A methionine sits in a loop of the SIR2-like domain-containing protein from Frateuria aurantia, offering an oily side chain between an aspartate and a glycine. Around it lies a largely polar surface of helices, strands and loops, which is the site for a helical minibinder of 75 residues. All structures and binding outcomes here come from a prediction model, and none has been measured.

The target sequence, which may be one domain of the protein: MALGKAEMDQWFSFLGYGAIDAAVWFVGIEPGGDPSQRGTDQTLSLKPVGDDQVRWDPCPEPVPASQRLSLAWRRPLEIMAKLNGAPAGADLRVNWDQRWSHVMAANMAPLPRIRETDRHMGLDRQAYRDQVRTQRGPLFARLFNDRQALPQLRVMVFHGLGAWRHYQFGHQFSVEPEASWPSIPGAPAFKTVCDMGRRRVIVGPSLTRASRVSCDALTEQLRVWSRQDDDWRTTI

The starting binder: IEELLKYLEELLKEAGDSGPEFQQEFENLELMYKNLKEDGASEEFYRQLEKKLKYFRKRLIEFIKEEKRRRRRRR

Structure prediction before any mutation:
């Protein structure tokens, strides 16, 4: 089933779920679900920054407690819960709204999985890749840099290195070659792409495939930074 | 860095009809500069920004050259 232009525009306004003002954004590859099934994901929205260059729908209702918890959401919630003092194995459904107040789970690409064989959906695969590169990459760079729009933001974690490369997000954040990006201690697959003193960008593998050891190392790096900047909102 | 930003702003006017992506990137770089000043950042961070500005300049100049080639029409 092909997506119409209006549906494409709606999906390209889609950021993800959680708290826009979270100190840590986890930017995955793409939302789950079938793109032919409108409304399977809630749309978060931002007010335009400056003139009408970016149009976002109002923020939808919070993620409901009944929502199935995929690993793409479970891992960010676990990381931030642990950062905020929860014991290992804590039930994420307890204090559900509070846990989501610490997490923004966004996506690099706005549509659920686009495969090369998905021609029946009417997508020009190359045009879609170019649109993600030219619209979503600069959008995340703007959100990373615009302190008036996101005053509490401290770290963006892009988890999906293949998608990061595919959509060519790297030049938005660094002019240095990828091989020169320092690894996070204990999680060599996670790299610090950009460190501007108070805000950082990390790229690494999908959190759905990351080991517990790697996720714990990422949690510790976030904790180190949170202690350097006493004004982190999410550290309770 | 301020002189380079002024130069790039003028160069963007030359490309403005054809380069909306570059305008977005320039605005992001201006925000980076503003943030560094507000933070009282060390010289190392300004050096990183200057590298980004020079890379942006290179890409913008190449874009303008390619657009001029496309706009030339000779029979």
């Amino acid at each position: 089933m092909a997506l119409g232009k209006a549906e494409m525009d709606q999906w390209f306004s889609f950021l993800g779920y959680g708290a826009i003002d979270a100190a840590v954004w986890f930017v995955g590859i793409e939302p789950g679900g079938d793109p032919s099934q409108r409304g399977t994901d809630q749309t978060l929205s931002l007010k335009p920054v400056g003139d009408d260059q970016v149009r976002w729908d109002p923020c939808p209702e919070p993620v409901p407690a009944s929502q199935r918890l995929s690993l793409a959401w479970r891992r960010p919630l676990e990381i931030m819960a642990k950062l905020n003092g929860a014991p290992a194995g804590a039930d994420l459904r307890v204090n559900w709204d509070q846990r989501w107040s610490h997490v923004m789970a966004a996506n690099m690409a706005p549509l659920p999985r686009i495969r090369e064989t998905d021609r029946h959906m009417g997508l020009d695969r190359q045009a879609y890749r170019d649109q993600v590169r030219t619209q979503r990459g600069p959008l995340f760079a703007r959100l990373f840099n615009d302190r008036q729009a996101l005053p509490q933001l401290r770290v963006m974690v892009f988890h999906g290195l293949g998608a990061w490369r595919h959509y060519q997000f790297g030049h938005q954040f660094s002019v240095e070659p990828e091989a020169s990006w320092p690894s996070i201690p204990g999680a060599p697959a996670f790299k610090t792409v950009c460190d501007m003193g108070r805000r950082r960008v990390i790229v690494g593998p999908s959190l759905t495939r990351a080991s517990r050891v790697s996720c714990d190392a990422l949690t510790e790096q976030l904790r180190v930074w949170s202690r350097q900047d006493d004004d982190w909102r999410t550290t309770i | 860095i301020e002189e380079l930003l002024k130069y790039l702003e003028e160069l963007l006017k030359e490309a403005g009809d054809s380069g909306p992506e570059f305008q977005q990137e320039f605005e992001n770089l201006e925000l980076m500069y503003k943030n560094l000043k507000e933070d009282g950042a060390s010289e190392e961070f300004y050096r990183q920004l200057e590298k980004k500005l020079k890379y942006f300049r290179k890409r913008l100049i190449e874009f303008i050259k390619e657009e001029k080639r496309r706009r030339r029409r000779r029979r």

That methionine is M196. Residues numbered above 100 always belong to the target, and lower numbers belong to the binder unless marked otherwise. At the start, the binder's second helix runs along target residues P138, R142, N145 and R147, while its third helix meets the stretch from F173 to E176. Both helices reach M196. Each step mutates the baseline, meaning the best design so far, and is compared with it.

The first step, L36→A, leaves predicted binding about the same. The leucine in the second helix rests against M196, which the shorter alanine only grazes. The binder shifts, giving up some packing while Q48 finds V175 and K52 bonds to the backbone of H171. These new contacts may offset the losses, and the baseline keeps its leucine.

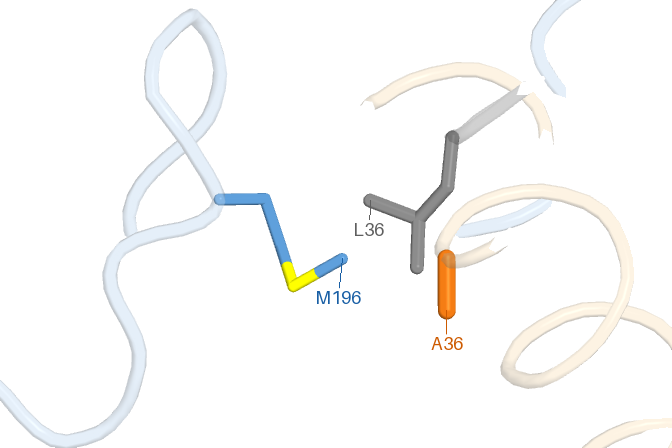
L36→A beside target M196, with the old side chain in gray, the new one in orange and the target's residues in blue. In every panel, a dashed line is a polar contact in that particular model; only those that persist from model to model count as bonds in the text.

Q24→W comes out level with the baseline by the score. Glutamine in the second helix already lies against P138, and the broad tryptophan ring extends that contact to L139. Elsewhere, M32 gains M196 but E38 loses its salt bridge to R147. Covering more surface here brings no clear net benefit, so the mutation is dropped.

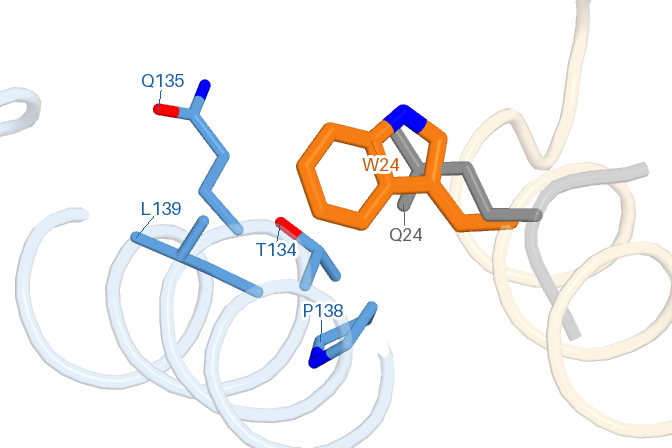
Q24→W with target T134, Q135, P138 and L139.

With F45→N, the design is predicted to bind far more tightly. Phenylalanine in the third helix packs against M196 and G197, whereas asparagine only brushes the D195 to G197 segment. Farther along the interface, E25 gains a hydrogen bond to S174 and L29 settles against the same serine, although a few other contacts lapse. One reading is that the bulky ring keeps the helices from seating well, and a small polar residue is easier to fit beside the loop's backbone. This becomes the baseline.

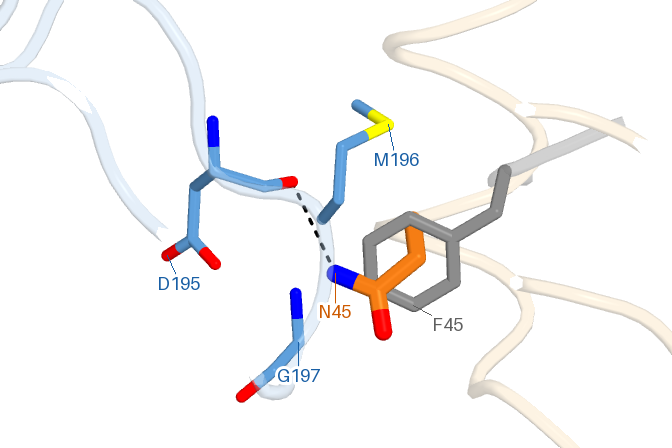
F45→N next to target D195, M196 and G197.

Next comes E27→D/L29→N/N35→G/R59→E, which is far inferior by the score. The shorter aspartate loses the salt bridge to R142, and N29 no longer rests on S174. Glycine gives up the hydrogen bond from N35 to the backbone of N145, along with most of the contact with R147, and it tends to destabilize helices too. Position 59 loses its faint touch on H171 and S174. With so much removed together, no single mutation can be blamed.

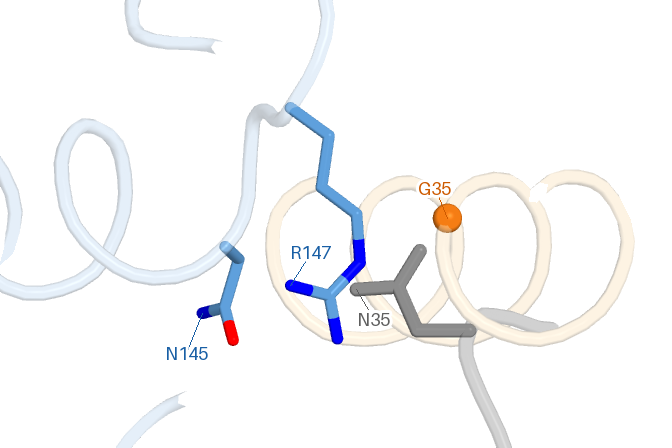
N35→G near target N145 and R147.

E21→Y/E25→D/M32→Q/K52→L is predicted to bind much more weakly than the baseline. Tyrosine cannot replace the salt bridge from E21 to R133, and D25 loses the bond to S174. K52, in the third helix, donates hydrogen bonds to the backbones of F173 and V193, while leucine can only lie against S174 and V175. Q32 does add a hydrogen bond to N145, but the lost polar contacts probably outweigh it.

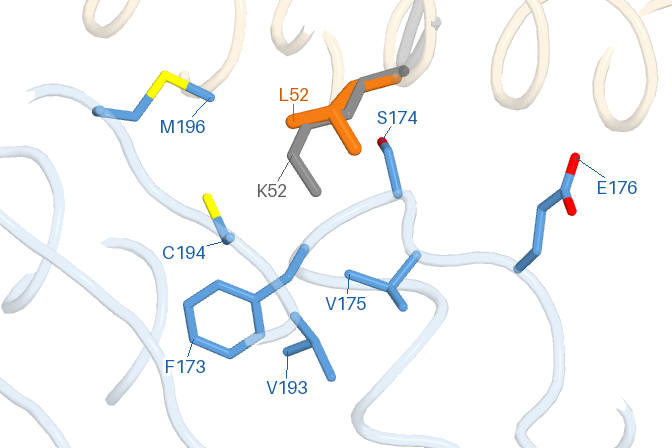
K52→L among target F173, S174, V175, V193, C194 and M196.

For Q24→L/L29→W/N35→S/D39→F, the prediction is much weaker binding. L24 keeps the contact with P138, and W29 spreads across F173, S174 and M196, even hydrogen bonding to the serine. However, S35 loses the bond to the N145 backbone, and F39 replaces a salt bridge to R147 with simple packing. A large new hydrophobic contact apparently fails to compensate for the polar ones around R147, though the ring could also be crowding the interface.

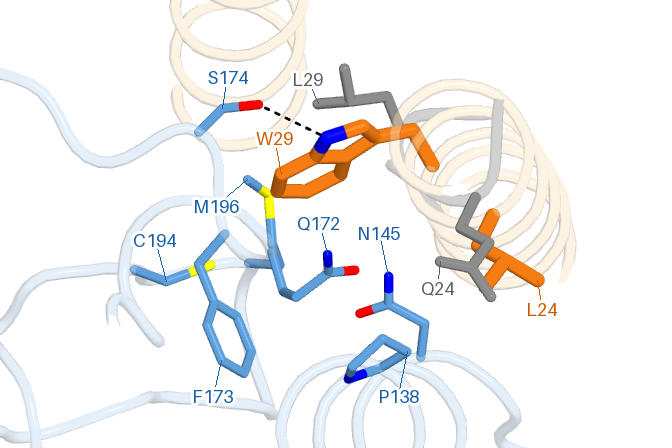
L29→W and Q24→L, with target P138, N145, F173, S174 and M196.

The step M32→I/E38→D/N45→R/Y55→T is inferior by the score. Branched isoleucine keeps N145 but no longer reaches M196. Threonine at 55 barely meets V175, where the tyrosine ring covers V175, E176 and P177. R45 gains hydrogen bonds to the backbones of D195 and M196, and position 38 has no stable contact in either form. E25 and L29 also come away from S174, so lost packing is a plausible cause.

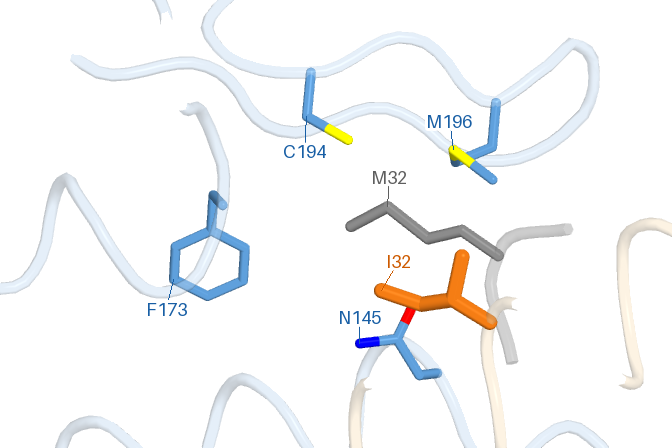
M32→I with target N145, F173, C194 and M196.

E25→D/Q48→T/K52→R/R59→I gives far weaker predicted binding. D25 bonds to Q172 in place of S174. Arginine preserves the charge at 52, but trades lysine's bonds to the F173 and V193 backbones for one to the Q172 backbone, and leaves C194 and M196. T48 and I59 reduce contacts that are already faint. Even conservative swaps can redirect hydrogen bonds, which may be the cost here.

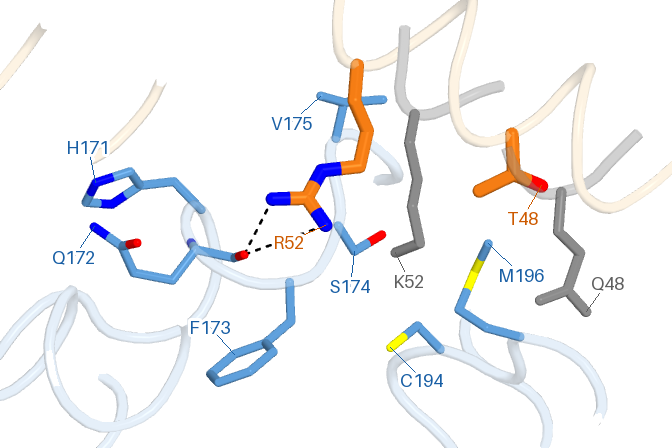
K52→R and Q48→T near target Q172, F173, V175, C194 and M196.

E25→Q/M32→R/K51→R/K52→Q is superior to the baseline by the score. Arginine at 32 retains methionine's packing on N145 and M196 and adds hydrogen bonds to N145 and the F173 backbone. R51 forms a salt bridge with E176, which lysine hardly reaches. Q25 moves from S174 to Q172, and Q52 gives up lysine's backbone bonds for light contact. R32 may be taking over the job of K52 at F173, although this step alone cannot assign credit. All four mutations are carried forward.

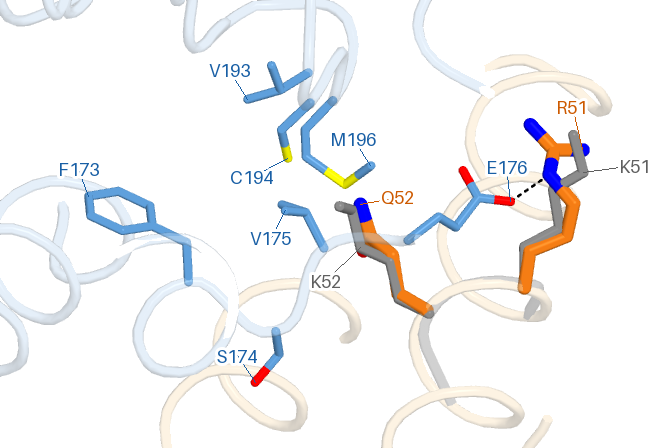
K52→Q and K51→R with target F173, S174, V175, E176 and M196.

Against this new baseline, L31→S/R32→L/N45→Y/R59→T is predicted to bind far more weakly. Leucine at 31 spans R142, N145 and D146, while serine reaches only N145. L32 keeps the packing of arginine but cannot make its hydrogen bonds, and T59 loses H171. In the baseline, both N45 and Q48 now bond to the D195 backbone, and both bonds vanish in this variant. That fits the idea that a ring at 45 is awkward, without isolating it.

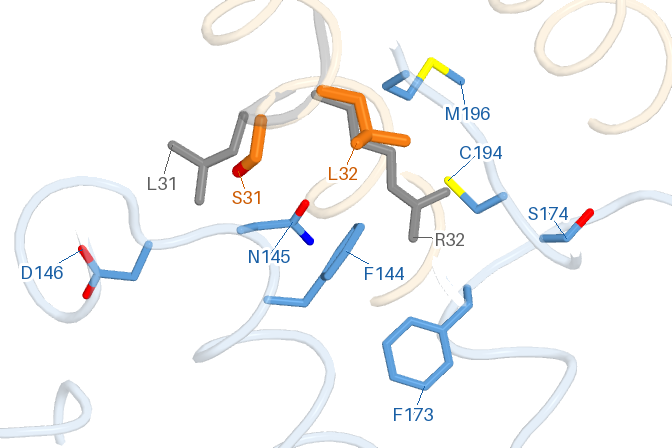
R32→L and L31→S beside target N145, D146, F173 and M196.

By the score, Q25→M/E27→P/N35→E/Q52→F is far inferior. The model cannot place this binder with confidence, so there are no new contacts to interpret. In the baseline, Q25 rests on Q172, N35 bonds to the N145 backbone, and E27 and Q52 touch the target only lightly. Proline is a reasonable suspect, since it lacks the backbone hydrogen needed to continue the second helix.

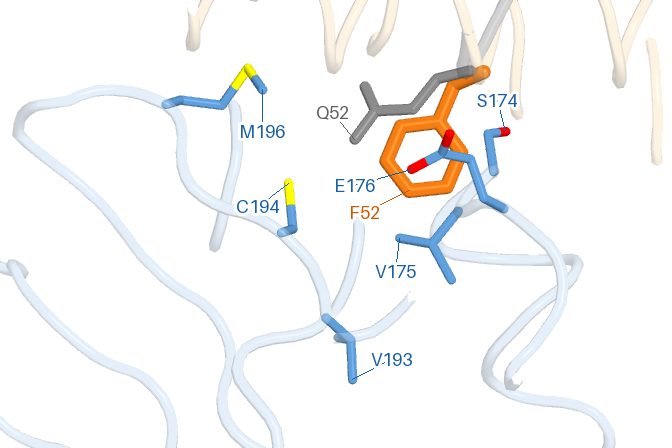
Q52→F laid onto the earlier design's pose, near target S174, V175, E176 and M196.

L31→M/R32→M/Q52→N/F56→L weakens predicted binding. M31 retains only N145, letting go of R142 and D146. M32 packs against F144, N145 and M196 but forms neither of arginine's hydrogen bonds. In the third helix, N52 leans on S174, and position 56 skims that serine as either residue. The clearest losses are at 31 and 32, though Q48 also loses its bond to the D195 backbone.

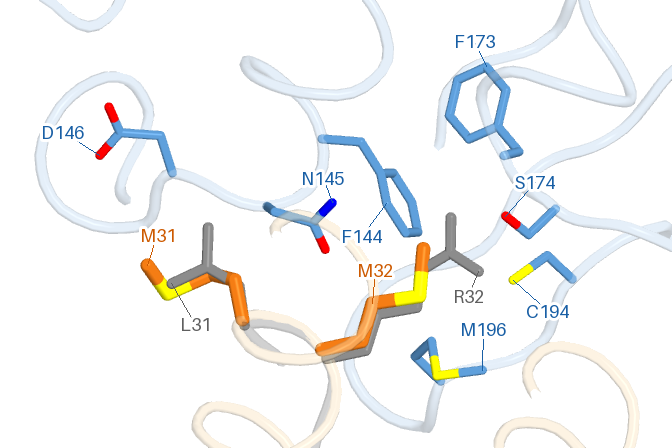
R32→M and L31→M with target F144, N145, D146, F173 and M196.

The combination L29→F/L31→F/L36→K/R59→K is far inferior to the baseline by the score. No reliable arrangement of the complex emerges, so contacts cannot explain the result. The original leucines rest on S174, the R142 to D146 patch and M196, respectively, and R59 lies against H171. Two rigid rings and a new charge may be too much for the second helix's binding face.

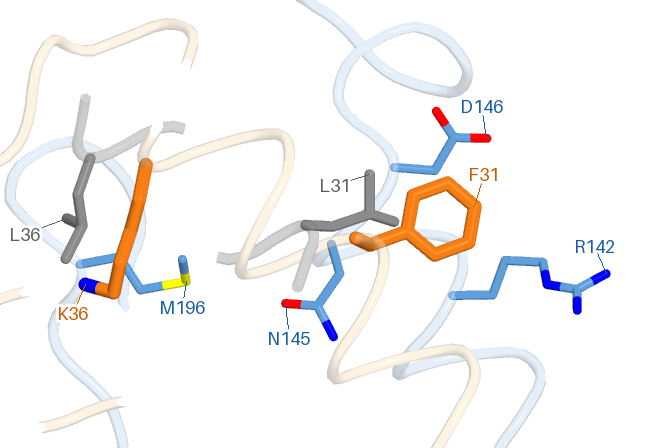
L31→F and L36→K near target R142, N145, D146 and M196.

R32→M on its own is predicted to bind more weakly. Methionine still packs against N145 and M196, but the hydrogen bonds to N145 and the F173 backbone disappear, and neighboring N28 and L31 each lose a contact. This isolates the benefit of arginine in this baseline. Its long stem seems to do methionine's work while its tip reaches polar partners, which also fits the results for variants carrying leucine or methionine here.

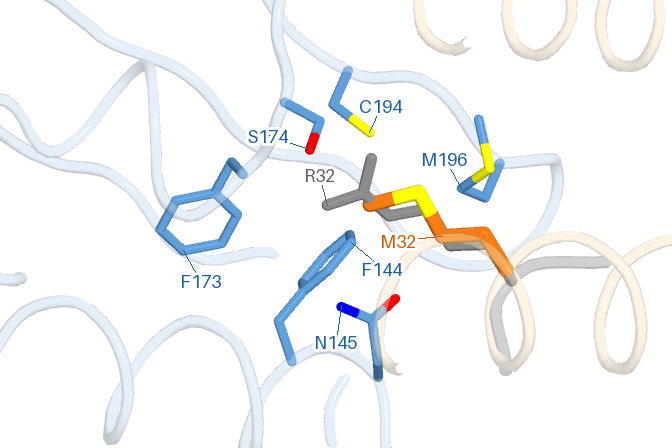
R32→M among target N145, F173, S174, C194 and M196.

With E21→S/Q25→I/N28→V/L31→M, predicted binding is much weaker. The binder moves, abandoning the contacts of E21 with R133, Q25 with Q172 and N28 with N145. S21 now bonds to D146, I25 meets the target's I20, L143 and L150, V28 meets the target's L15, and M31 grazes the target's Q10, F14 and P58. Making this face more hydrophobic may remove the polar cues that hold it in position.

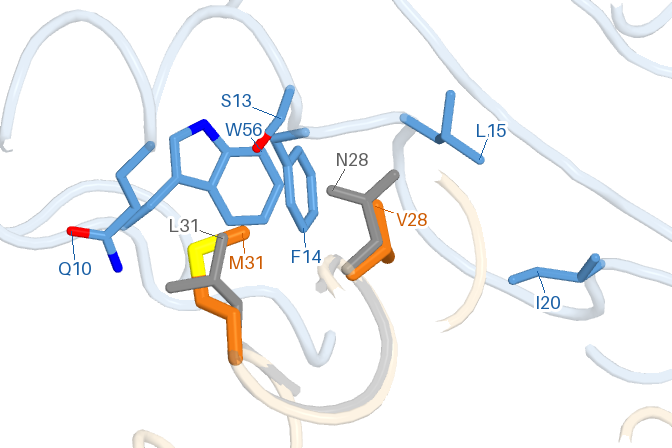
L31→M and N28→V, with the old binder laid onto the new pose, near target Q10, F14, L15 and I20.

R47→E makes no appreciable difference by the score. Neither side chain at this third-helix position makes a lasting contact with the target, which probably explains why reversing the charge is tolerated. The baseline keeps its arginine.

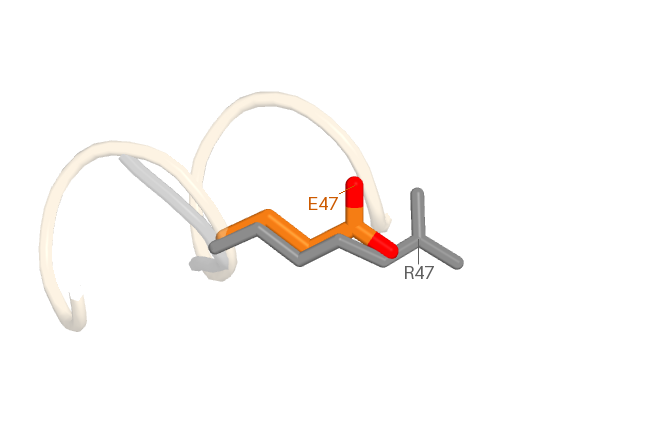
R47→E, with no target residue close enough to be drawn.

The best design overall carries E25→Q/M32→R/F45→N/K51→R/K52→Q. It is predicted to bind far more tightly than the starting binder, and its interface is modelled with confidence.

Its sequence: IEELLKYLEELLKEAGDSGPEFQQQFENLELRYKNLKEDGASEENYRQLERQLKYFRKRLIEFIKEEKRRRRRRR

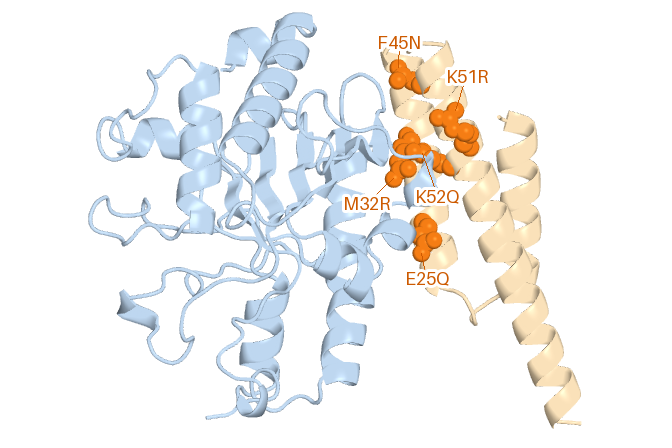
The whole final complex, with the target in pale blue, the binder in pale orange and side chains that differ from the start as orange spheres.

The predictions favor a binder that surrounds M196 with modest packing and supplies hydrogen bonds to the nearby backbone. The firmest evidence, from single mutations, is for arginine over methionine at 32, bridging N145, F173 and M196, and for small polar asparagine over phenylalanine at 45, beside D195. Combined mutations give softer support to leucines at 29 and 31, asparagine at 35 for the N145 backbone, and tyrosine at 55 across V175 to P177. The modelled interface also pairs charges: acidic E21 and D39 meet R133 and R147, and basic R51 meets E176.

Positions 24, 36 and 47 each tolerate the single swap tested. The predictions argue against a bulky ring at 45 and a purely hydrophobic residue at 32. More tentatively, they disfavor proline or glycine in the second helix, and trading this interface's hydrogen bonds and salt bridges for hydrophobic bulk.